# Shaping a nanobody against a TetR family regulator

The target is a TetR family transcriptional regulator from Pseudomonadota, possibly a single domain of it. The site combines a loop near its N-terminus with neighboring helices and a second loop.

Target sequence: MAKTHPDVRQESRSDRVRTQILETASGLFYRNGVRAVGMEQIVAESGIAKTTIYRHFETKDALIEAFLQKEDAEFWAQWDAVVGDASGLEALDRLSLWIGNRVRRDGYRGCPQLNLAAEYADESHPARIVARAHKAEMFRRLSLLCAGQGGTDADEQAMRIALFFDGVFMSGGRLNDRDAPELVRRAVRRLAAP

Starting nanobody: QLQLVETGGGLVKPGGSLRLSCVVSGFAFGISFMAWVRQAPGKELEWVSSIFIEIGVAYYEDSVKGRFTISTDNAKNTLYLQMSSLKPEDTAVYYCARLISGAGSYYIYHWGQGTQVTVSS

In silico complex, binder last:
């Protein structure tokens, strides 16, 4: 099934402004952390007046939540494209190679969901809720992929792989001079073994 | 300073070829979902092709499959559309676009001024 036949439509002026605000803020939030970025910095970098920003995003917390929602949606779209019609171990291989390459990109600063969770102790913060849902969805998807491997330990395999992926996302540049895609693939194969 | 600049359009006879280019700045090109879209005179905007640049997975509208190829040069932040076996029906303004996800759909986040492709005998 084709999931990337877009429903092409022209962006309204309001949508264009909202998108520009979110794109500018997302870049700043990801590079610097959400606590380090003030509304004045977003105004300066976007060129959009503070009153206009608040019209689209009532609070900074709403903008942070939208940032994580955008990251979540884009991550799953790419996950789906990577998996394609593959299942089981083939799908896990494709995901492993992709993730291993992803974390070596210039400017990669870790998983935005985990970065946010590290900045906010309050589990009820709206952005924490988005981050938690993102990781629950990853576990759900991995559980389905592991279920085809036989036996009764698919959920345990999926949790081990999910935690391993989190470690890879947060590797802090340690994988930059390694064959990270193959390293991740080999590790995931062992974790997915019955 | 988000910019998308399309070039490479022109007048070509049926069966001919053109390569469109789009130079991008102001966002992280290498991890983007990019598209070519087109609009013929009096017609609605039509999606032509898209690509997840990071993983190189490309998609094509049915009428252009086998004739058009989307590709990238990440070092130059450039998106391409190689068009071959051109037909009069391909006549349109072609736009380079960044797509973003929404509820159940992708939509154009930003696009350039476009480049005119005219296929005429």
């Amino acid at each position: 099934m084709a999931k990337t036949h877009p429903d092409v439509r022209q962006e309204s002026r309001s949508d264009r402004v909202r998108t520009q605000i979110l794109e500018t803020a997302s870049g700043l939030f990801y590079r610097n952390g959400v606590r380090a970025v003030g509304m004045e910095q977003i105004v300066a970098e976007s060129g959009i007046a503070k009153t206009t920003i608040y019209r689209h995003f009532e609070t900074k917390d709403a903008l942070i939540e939208a940032f994580l929602q955008k990251e979540d949606a884009e991550f799953w779209a790419q996950w789906d494209a990577v998996v394609g019609d593959a299942s089981g171990l083939e799908a896990l291989d494709r995901l492993s190679l992709w993730i291993g390459n992803r974390v070596r990109r210039d400017g990669y600063r870790g998983c935005p969901q985990l970065n946010l969770a590290a900045e906010y102790a309050d589990e009820s913060h709206p952005a924490r809720i988005v981050a938690r849902a993102h990781k629950a969805e990853m576990f759900r998807r991995l559980s389905l992929l592991c279920a085809g491997q036989g036996g009764t330990d698919a959920d345990e395999q999926a949790m081990r792989i999910a935690l391993f992926f989190d470690g890879v996302f947060m590797s802090g540049g340690r994988l930059n001079d390694r064959d990270a895609p193959e390293l991740v693939r080999r590790a995931v194969r062992r974790l997915a073994a019955p | 300073q988000l910019q998308l600049v399309e070039t490479g359009g022109g007048l070509v006879k049926p069966g001919g070829s053109l390569r469109l280019s789009c130079v991008v700045s102001g966002f992280a090109f290498g991890i983007s979902f990019m598209a070519w879209v087109r609009q013929a005179p009096g017609k609605e905007l039509e999606w032509v092709s898209s690509i997840f640049i990071e993983i190189g997975v490309a998609y094509y509208e049915d009428s252009v499959k086998g004739r058009f190829t989307i590709s990238t040069d990440n070092a130059k932040n450039t998106l391409y559309l190689q068009m071959s076996s051109l037909k009069p029906e391909d006549t349109a303004v072609y736009y380079c676009a960044r797509l973003i996800s929404g509820a159940g759909s992708y939509y154009i986040y930003h696009w350039g001024q476009g480049t005119q492709v005219t296929v005429s005998s």

All structures and changes in binding here come from computation, not from measurement. Residues are numbered sequentially along each chain, without an antibody numbering scheme. Mutations are always in the binder, each made on the best design so far.

## CDR2 and CDR3

Q: What happens to the starting design with F52->H in CDR2, plus Y107->K and I108->H in CDR3?

A: The mutant is predicted to bind more weakly and is set aside. Originally, F52 rests on target A77, Q78 and A81, Y107 on target R9 and E11, and I108 on target V8. Making all three more polar may spoil that packing, but the mutant cannot be placed reliably.

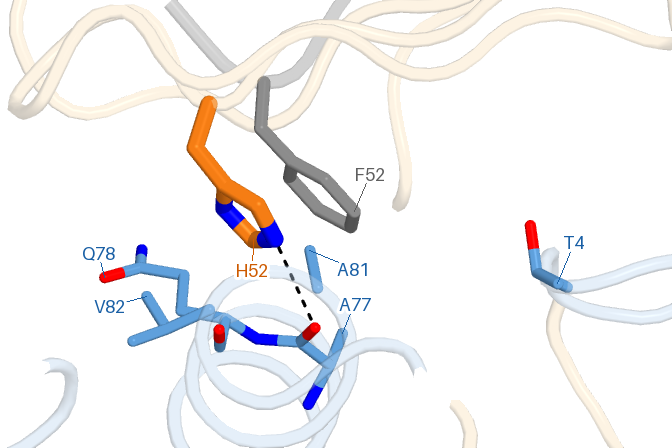
F52->H near target A77, Q78 and A81, with the old side chain gray, the new one orange and target residues blue. In every panel, a dashed line is a polar contact in that particular model; the description keeps to bonds found in a majority of the models.

Q: How do G102->L, A103->P and Y107->V fare together in CDR3?

A: They bring a large predicted gain and are carried forward. Binder positions 102 and 103 previously lack steady contacts; now L102 grazes target R9, E11, T19, L22 and A73, and P103 brushes target Q69 and A73. V107 keeps the tyrosine's partners, while binder Y106 adds packing against target D7 and V8. Replacing glycine and adding proline may stiffen the loop, though no single mutation can take the credit.

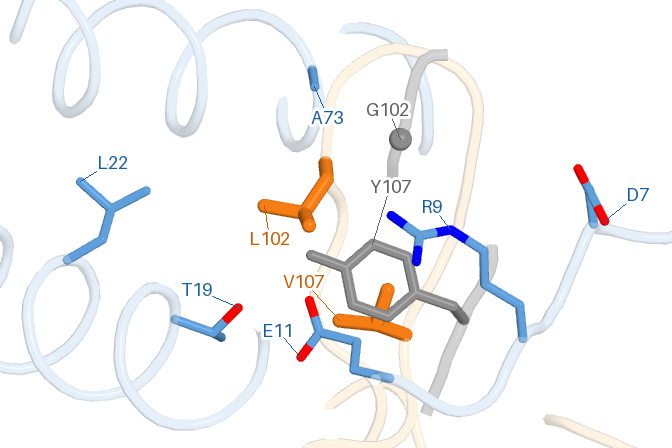
Y107->V and G102->L among target R9, E11, T19, L22 and A73.

Q: What about E54->D and V57->L in CDR2, with L102->I?

A: Predicted affinity is far lower. In the best design so far, E54 forms a salt bridge with target R105 and V57 lies against target A81. A shorter acid or altered branching might fit poorly, but there is no trustworthy model of the mutant complex to check.

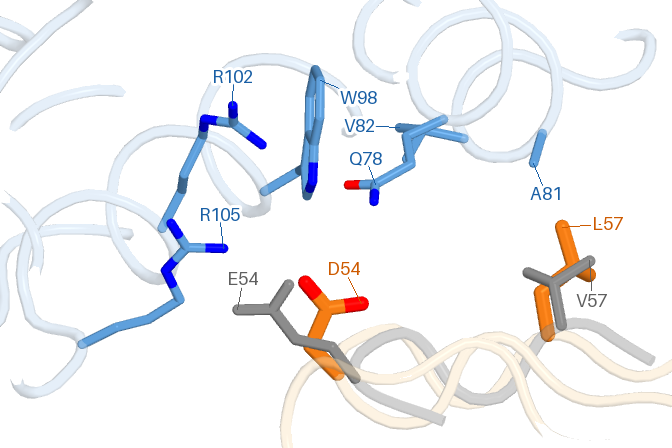
E54->D and V57->L near target A81, W98, R102 and R105.

Q: Where do F52->D, I100->L and P103->R leave the design?

A: It scores below the best design so far. D52 trades the ring's broad packing for a hydrogen bond to target Q78, while L100 keeps isoleucine's contacts with target T19 and E23. R103 pairs with target D15 but also approaches the positive target R18. Lost packing and charge repulsion may outweigh the new polar bonds.

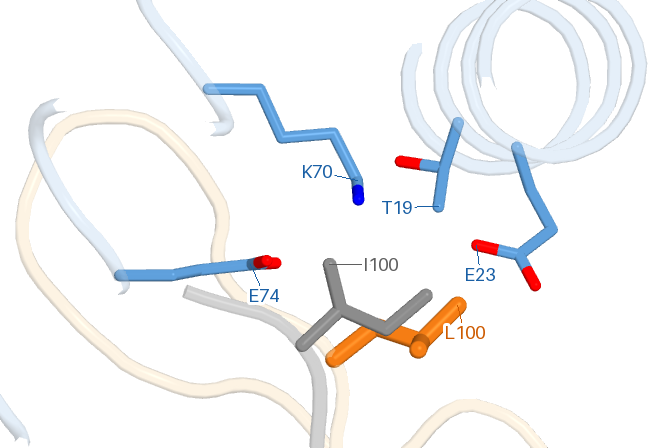
I100->L beside target T19, E23, K70 and E74.

Q: Suppose two aromatic rings arrive together, V57->F and S101->W?

A: The result is a large predicted loss. Beforehand, V57 touches target A81 and S101 touches target A73 and E74. The mutant has no dependable placement, so the cause stays open.

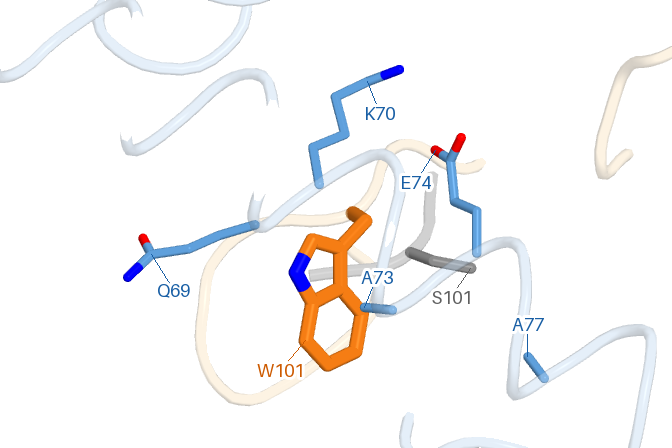
S101->W near target K70, A73, E74 and A77.

Q: What does L102->H do alone?

A: This mutant is predicted to bind far more weakly, and its position on the target is uncertain. Leucine's light contacts include the nonpolar target L22 and A73, which plausibly suit it better than a polar ring.

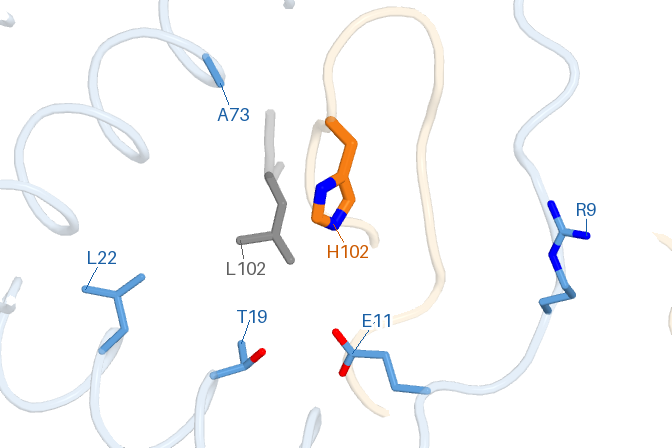
L102->H among target R9, E11, T19, L22 and A73.

Q: And Y59->L in CDR2, combined with L102->Q and P103->Y?

A: The combination scores far below the best design so far. It removes a ring resting on target P6, the leucine near target L22 and the loop's proline. Polarity at binder position 102 may again contribute, but the new contacts cannot be established.

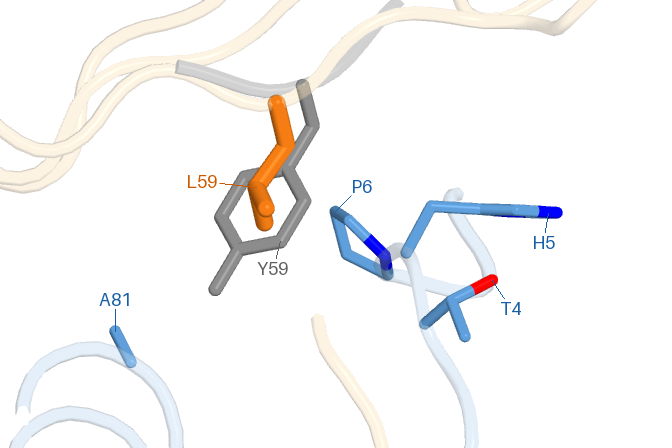
Y59->L near target T4, H5 and P6.

## CDR1 and the target's second loop

Q: What follows from I31->E in CDR1?

A: Predicted affinity is higher, and the mutation is kept. Isoleucine only skims target R105, whereas glutamate settles against it. An acid probably suits this positive neighbor, although the model shows no salt bridge.

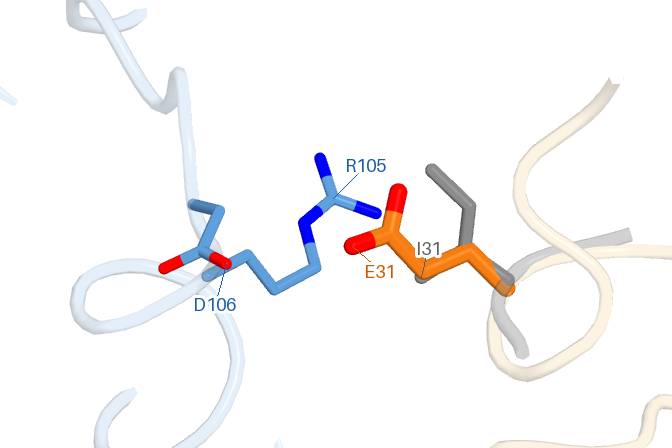
I31->E beside target R105 and D106.

## Between the N-terminal loop and the helices

Q: Does one extra carbon, V107->I, matter?

A: It is predicted to be harmful, so valine stays. Isoleucine retains the contact with target E11 and reaches target T19, but binder S105 loses its hydrogen bond to target R9. The larger side chain may nudge the loop out of place.

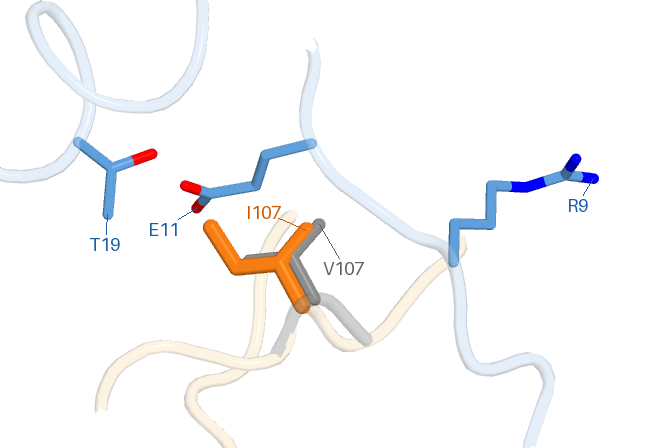
V107->I with target R9, E11 and T19.

Q: What comes of pairing S50->F in CDR2 with S101->W?

A: Predicted binding is about unchanged, and neither is kept. F50 covers target T4, H5 and P6, where serine only grazes P6, and W101 adds target A77 to serine's contacts. Meanwhile binder F52, V57 and Y59 lose contact with target A77, A81 and P6, respectively, so the changes may cancel. Tryptophan at 101 can apparently be accommodated, at least in this company.

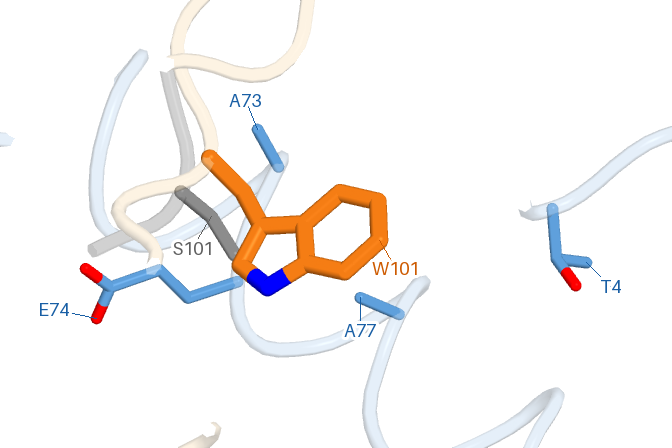
S101->W near target A73, E74 and A77.

Q: How does CDR3 respond to S101->A and Y109->L?

A: The mutant is predicted to bind more tightly and becomes the best design so far. A101 keeps serine's contacts with target A73 and E74. L109 holds target E23 but gives up tyrosine's contacts with target T19 and Q20, and binder I108 loses a backbone hydrogen bond to target R9. These contacts do not explain the gain.

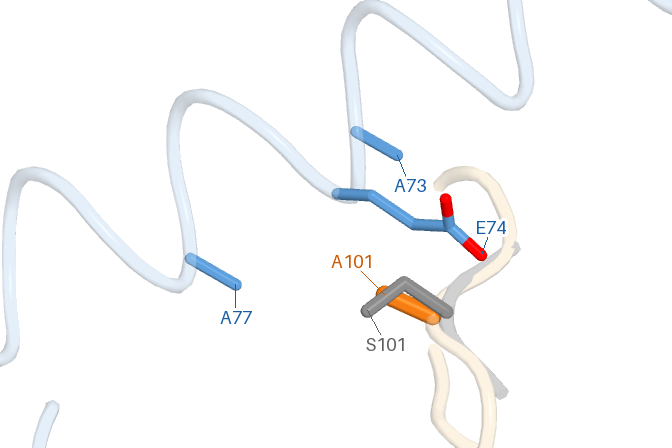
S101->A beside target A73, E74 and A77.

Q: What if A28->P in CDR1 accompanies two reversions, L102->G and V107->Y?

A: A large predicted loss follows. Binder position 28 has no lasting target contact either way. G102 forfeits leucine's light contacts, while Y107 touches target R9 as well as E11. Because binder P103 remains, the earlier gain probably needs L102, V107 or both, though A28->P could also contribute to this loss.

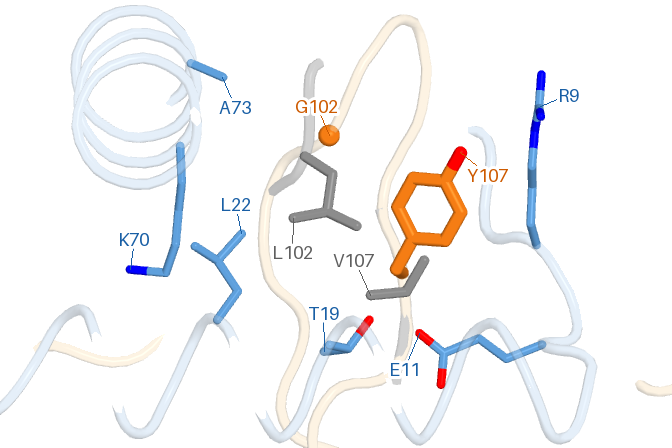
V107->Y and L102->G among target R9, E11, T19, L22 and A73.

Q: What is the effect of I100->L by itself?

A: It is predicted to be harmless but no better, and isoleucine stays. Glancing contacts with target T19, E23, K70 and E74 give way to firmer contact with K70. Either branching pattern seems acceptable here.

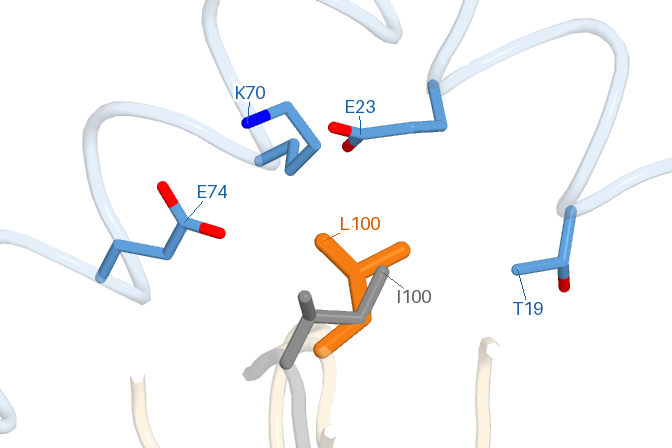
I100->L with target T19, E23, K70 and E74.

Q: How about a larger hydrophobic residue, L102->W?

A: Predicted affinity falls sharply. Tryptophan lies against target R18 instead of leucine's partners, and binder Y106 loses both its packing with target V8 and its backbone hydrogen bond to target R9. The ring is probably too large for leucine's place and shifts the loop.

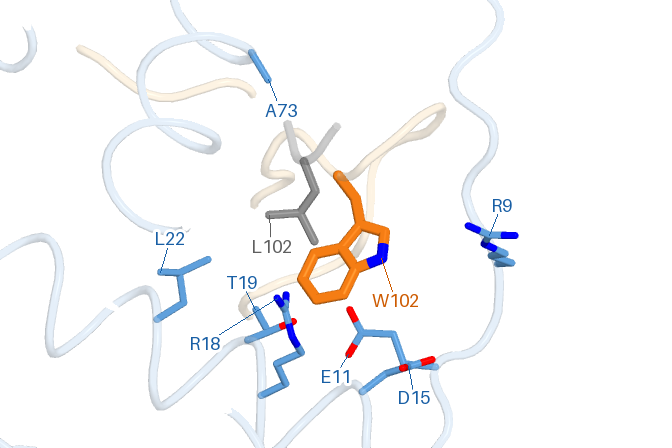
L102->W near target D15, R18, T19 and L22.

Q: Which way does A101->Y move the design?

A: It scores below the best design so far. Tyrosine keeps target A73 but loses target E74. Elsewhere, binder E31 gains a salt bridge to target R105 and binder D62 a hydrogen bond to target H5. Since serine, alanine and tryptophan all touch E74, losing that contact may matter more than size alone.

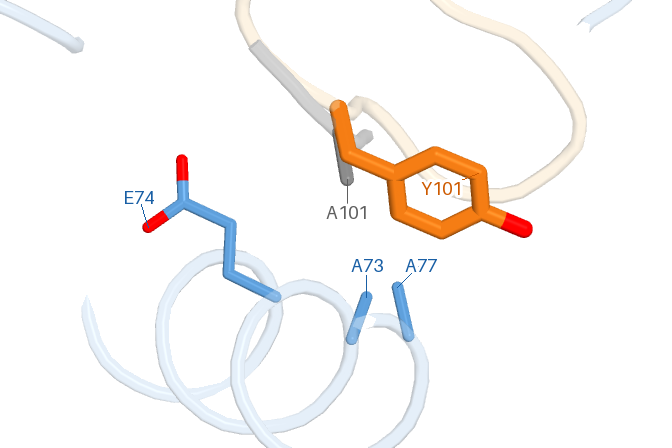
A101->Y beside target A73, E74 and A77.

## The CDR1 side of the interface

Q: What does shortening the acid, E31->D, change?

A: Predicted affinity stays level, and glutamate remains. Aspartate keeps the contact with target R105 and adds a salt bridge to it. Negative charge nearby may count for more than that particular bond.

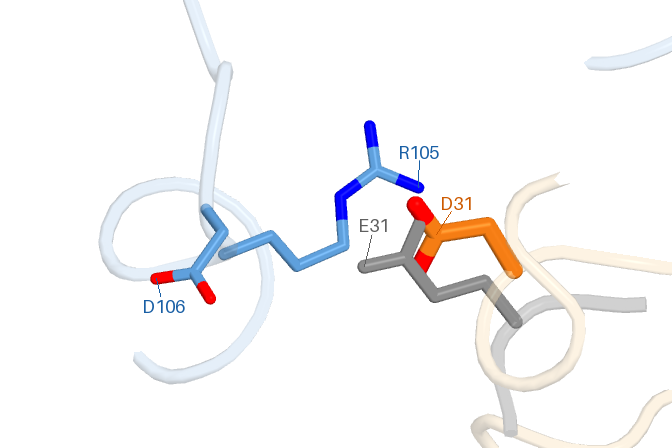
E31->D beside target R105 and D106.

Q: And exchanging one ring for another, F33->H?

A: This is predicted to be helpful and is kept. Phenylalanine rests against target P6, whereas histidine has no persistent target contact, so the contacts leave the gain unexplained.

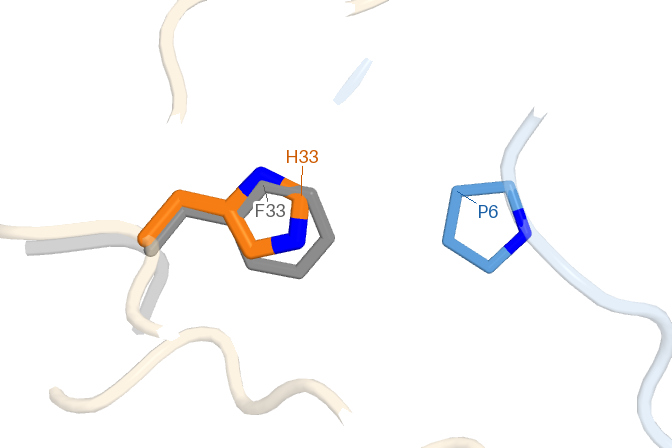
F33->H near target P6.

## The whole interface

The best design overall carries I31->E, F33->H, S101->A, G102->L, A103->P, Y107->V and Y109->L. It is predicted to bind far more tightly than the start, with a confidently modelled interface.

Final nanobody: QLQLVETGGGLVKPGGSLRLSCVVSGFAFGESHMAWVRQAPGKELEWVSSIFIEIGVAYYEDSVKGRFTISTDNAKNTLYLQMSSLKPEDTAVYYCARLIALPGSYVILHWGQGTQVTVSS

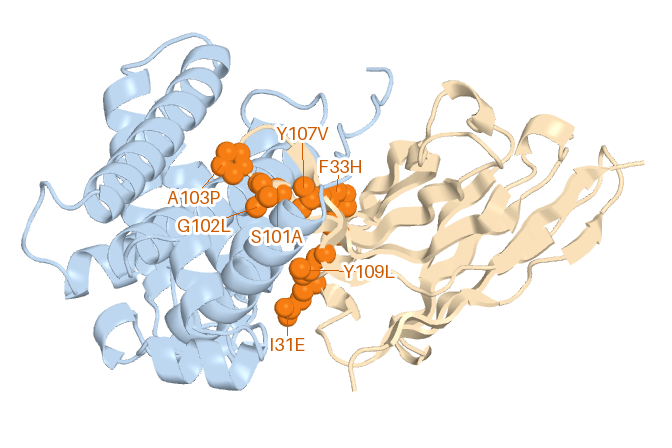
The final complex, with the target pale blue, the binder pale orange and side chains that differ from the start as orange spheres.

The predictions favor a binder that holds the target's N-terminal loop and helices together. Binder W47 and Y106 lay aromatic rings against target P6 and V8, and Y106 makes backbone hydrogen bonds with target D7 and R9. Hydrophobic binder F52, I55 and V57 surround target A81, while binder R98 forms a salt bridge with target E23.

Around that core, the predictions favor an acid at binder position 31, histidine at 33, leucine at 102 and valine at 107, with either isoleucine or leucine at 100. Binder A101, P103 and L109 are supported only as parts of combinations. The changes to avoid are histidine or tryptophan at 102, where every mutant replacing leucine scores far lower, tyrosine at 101, isoleucine at 107 and, less certainly, polar replacements for binder F52.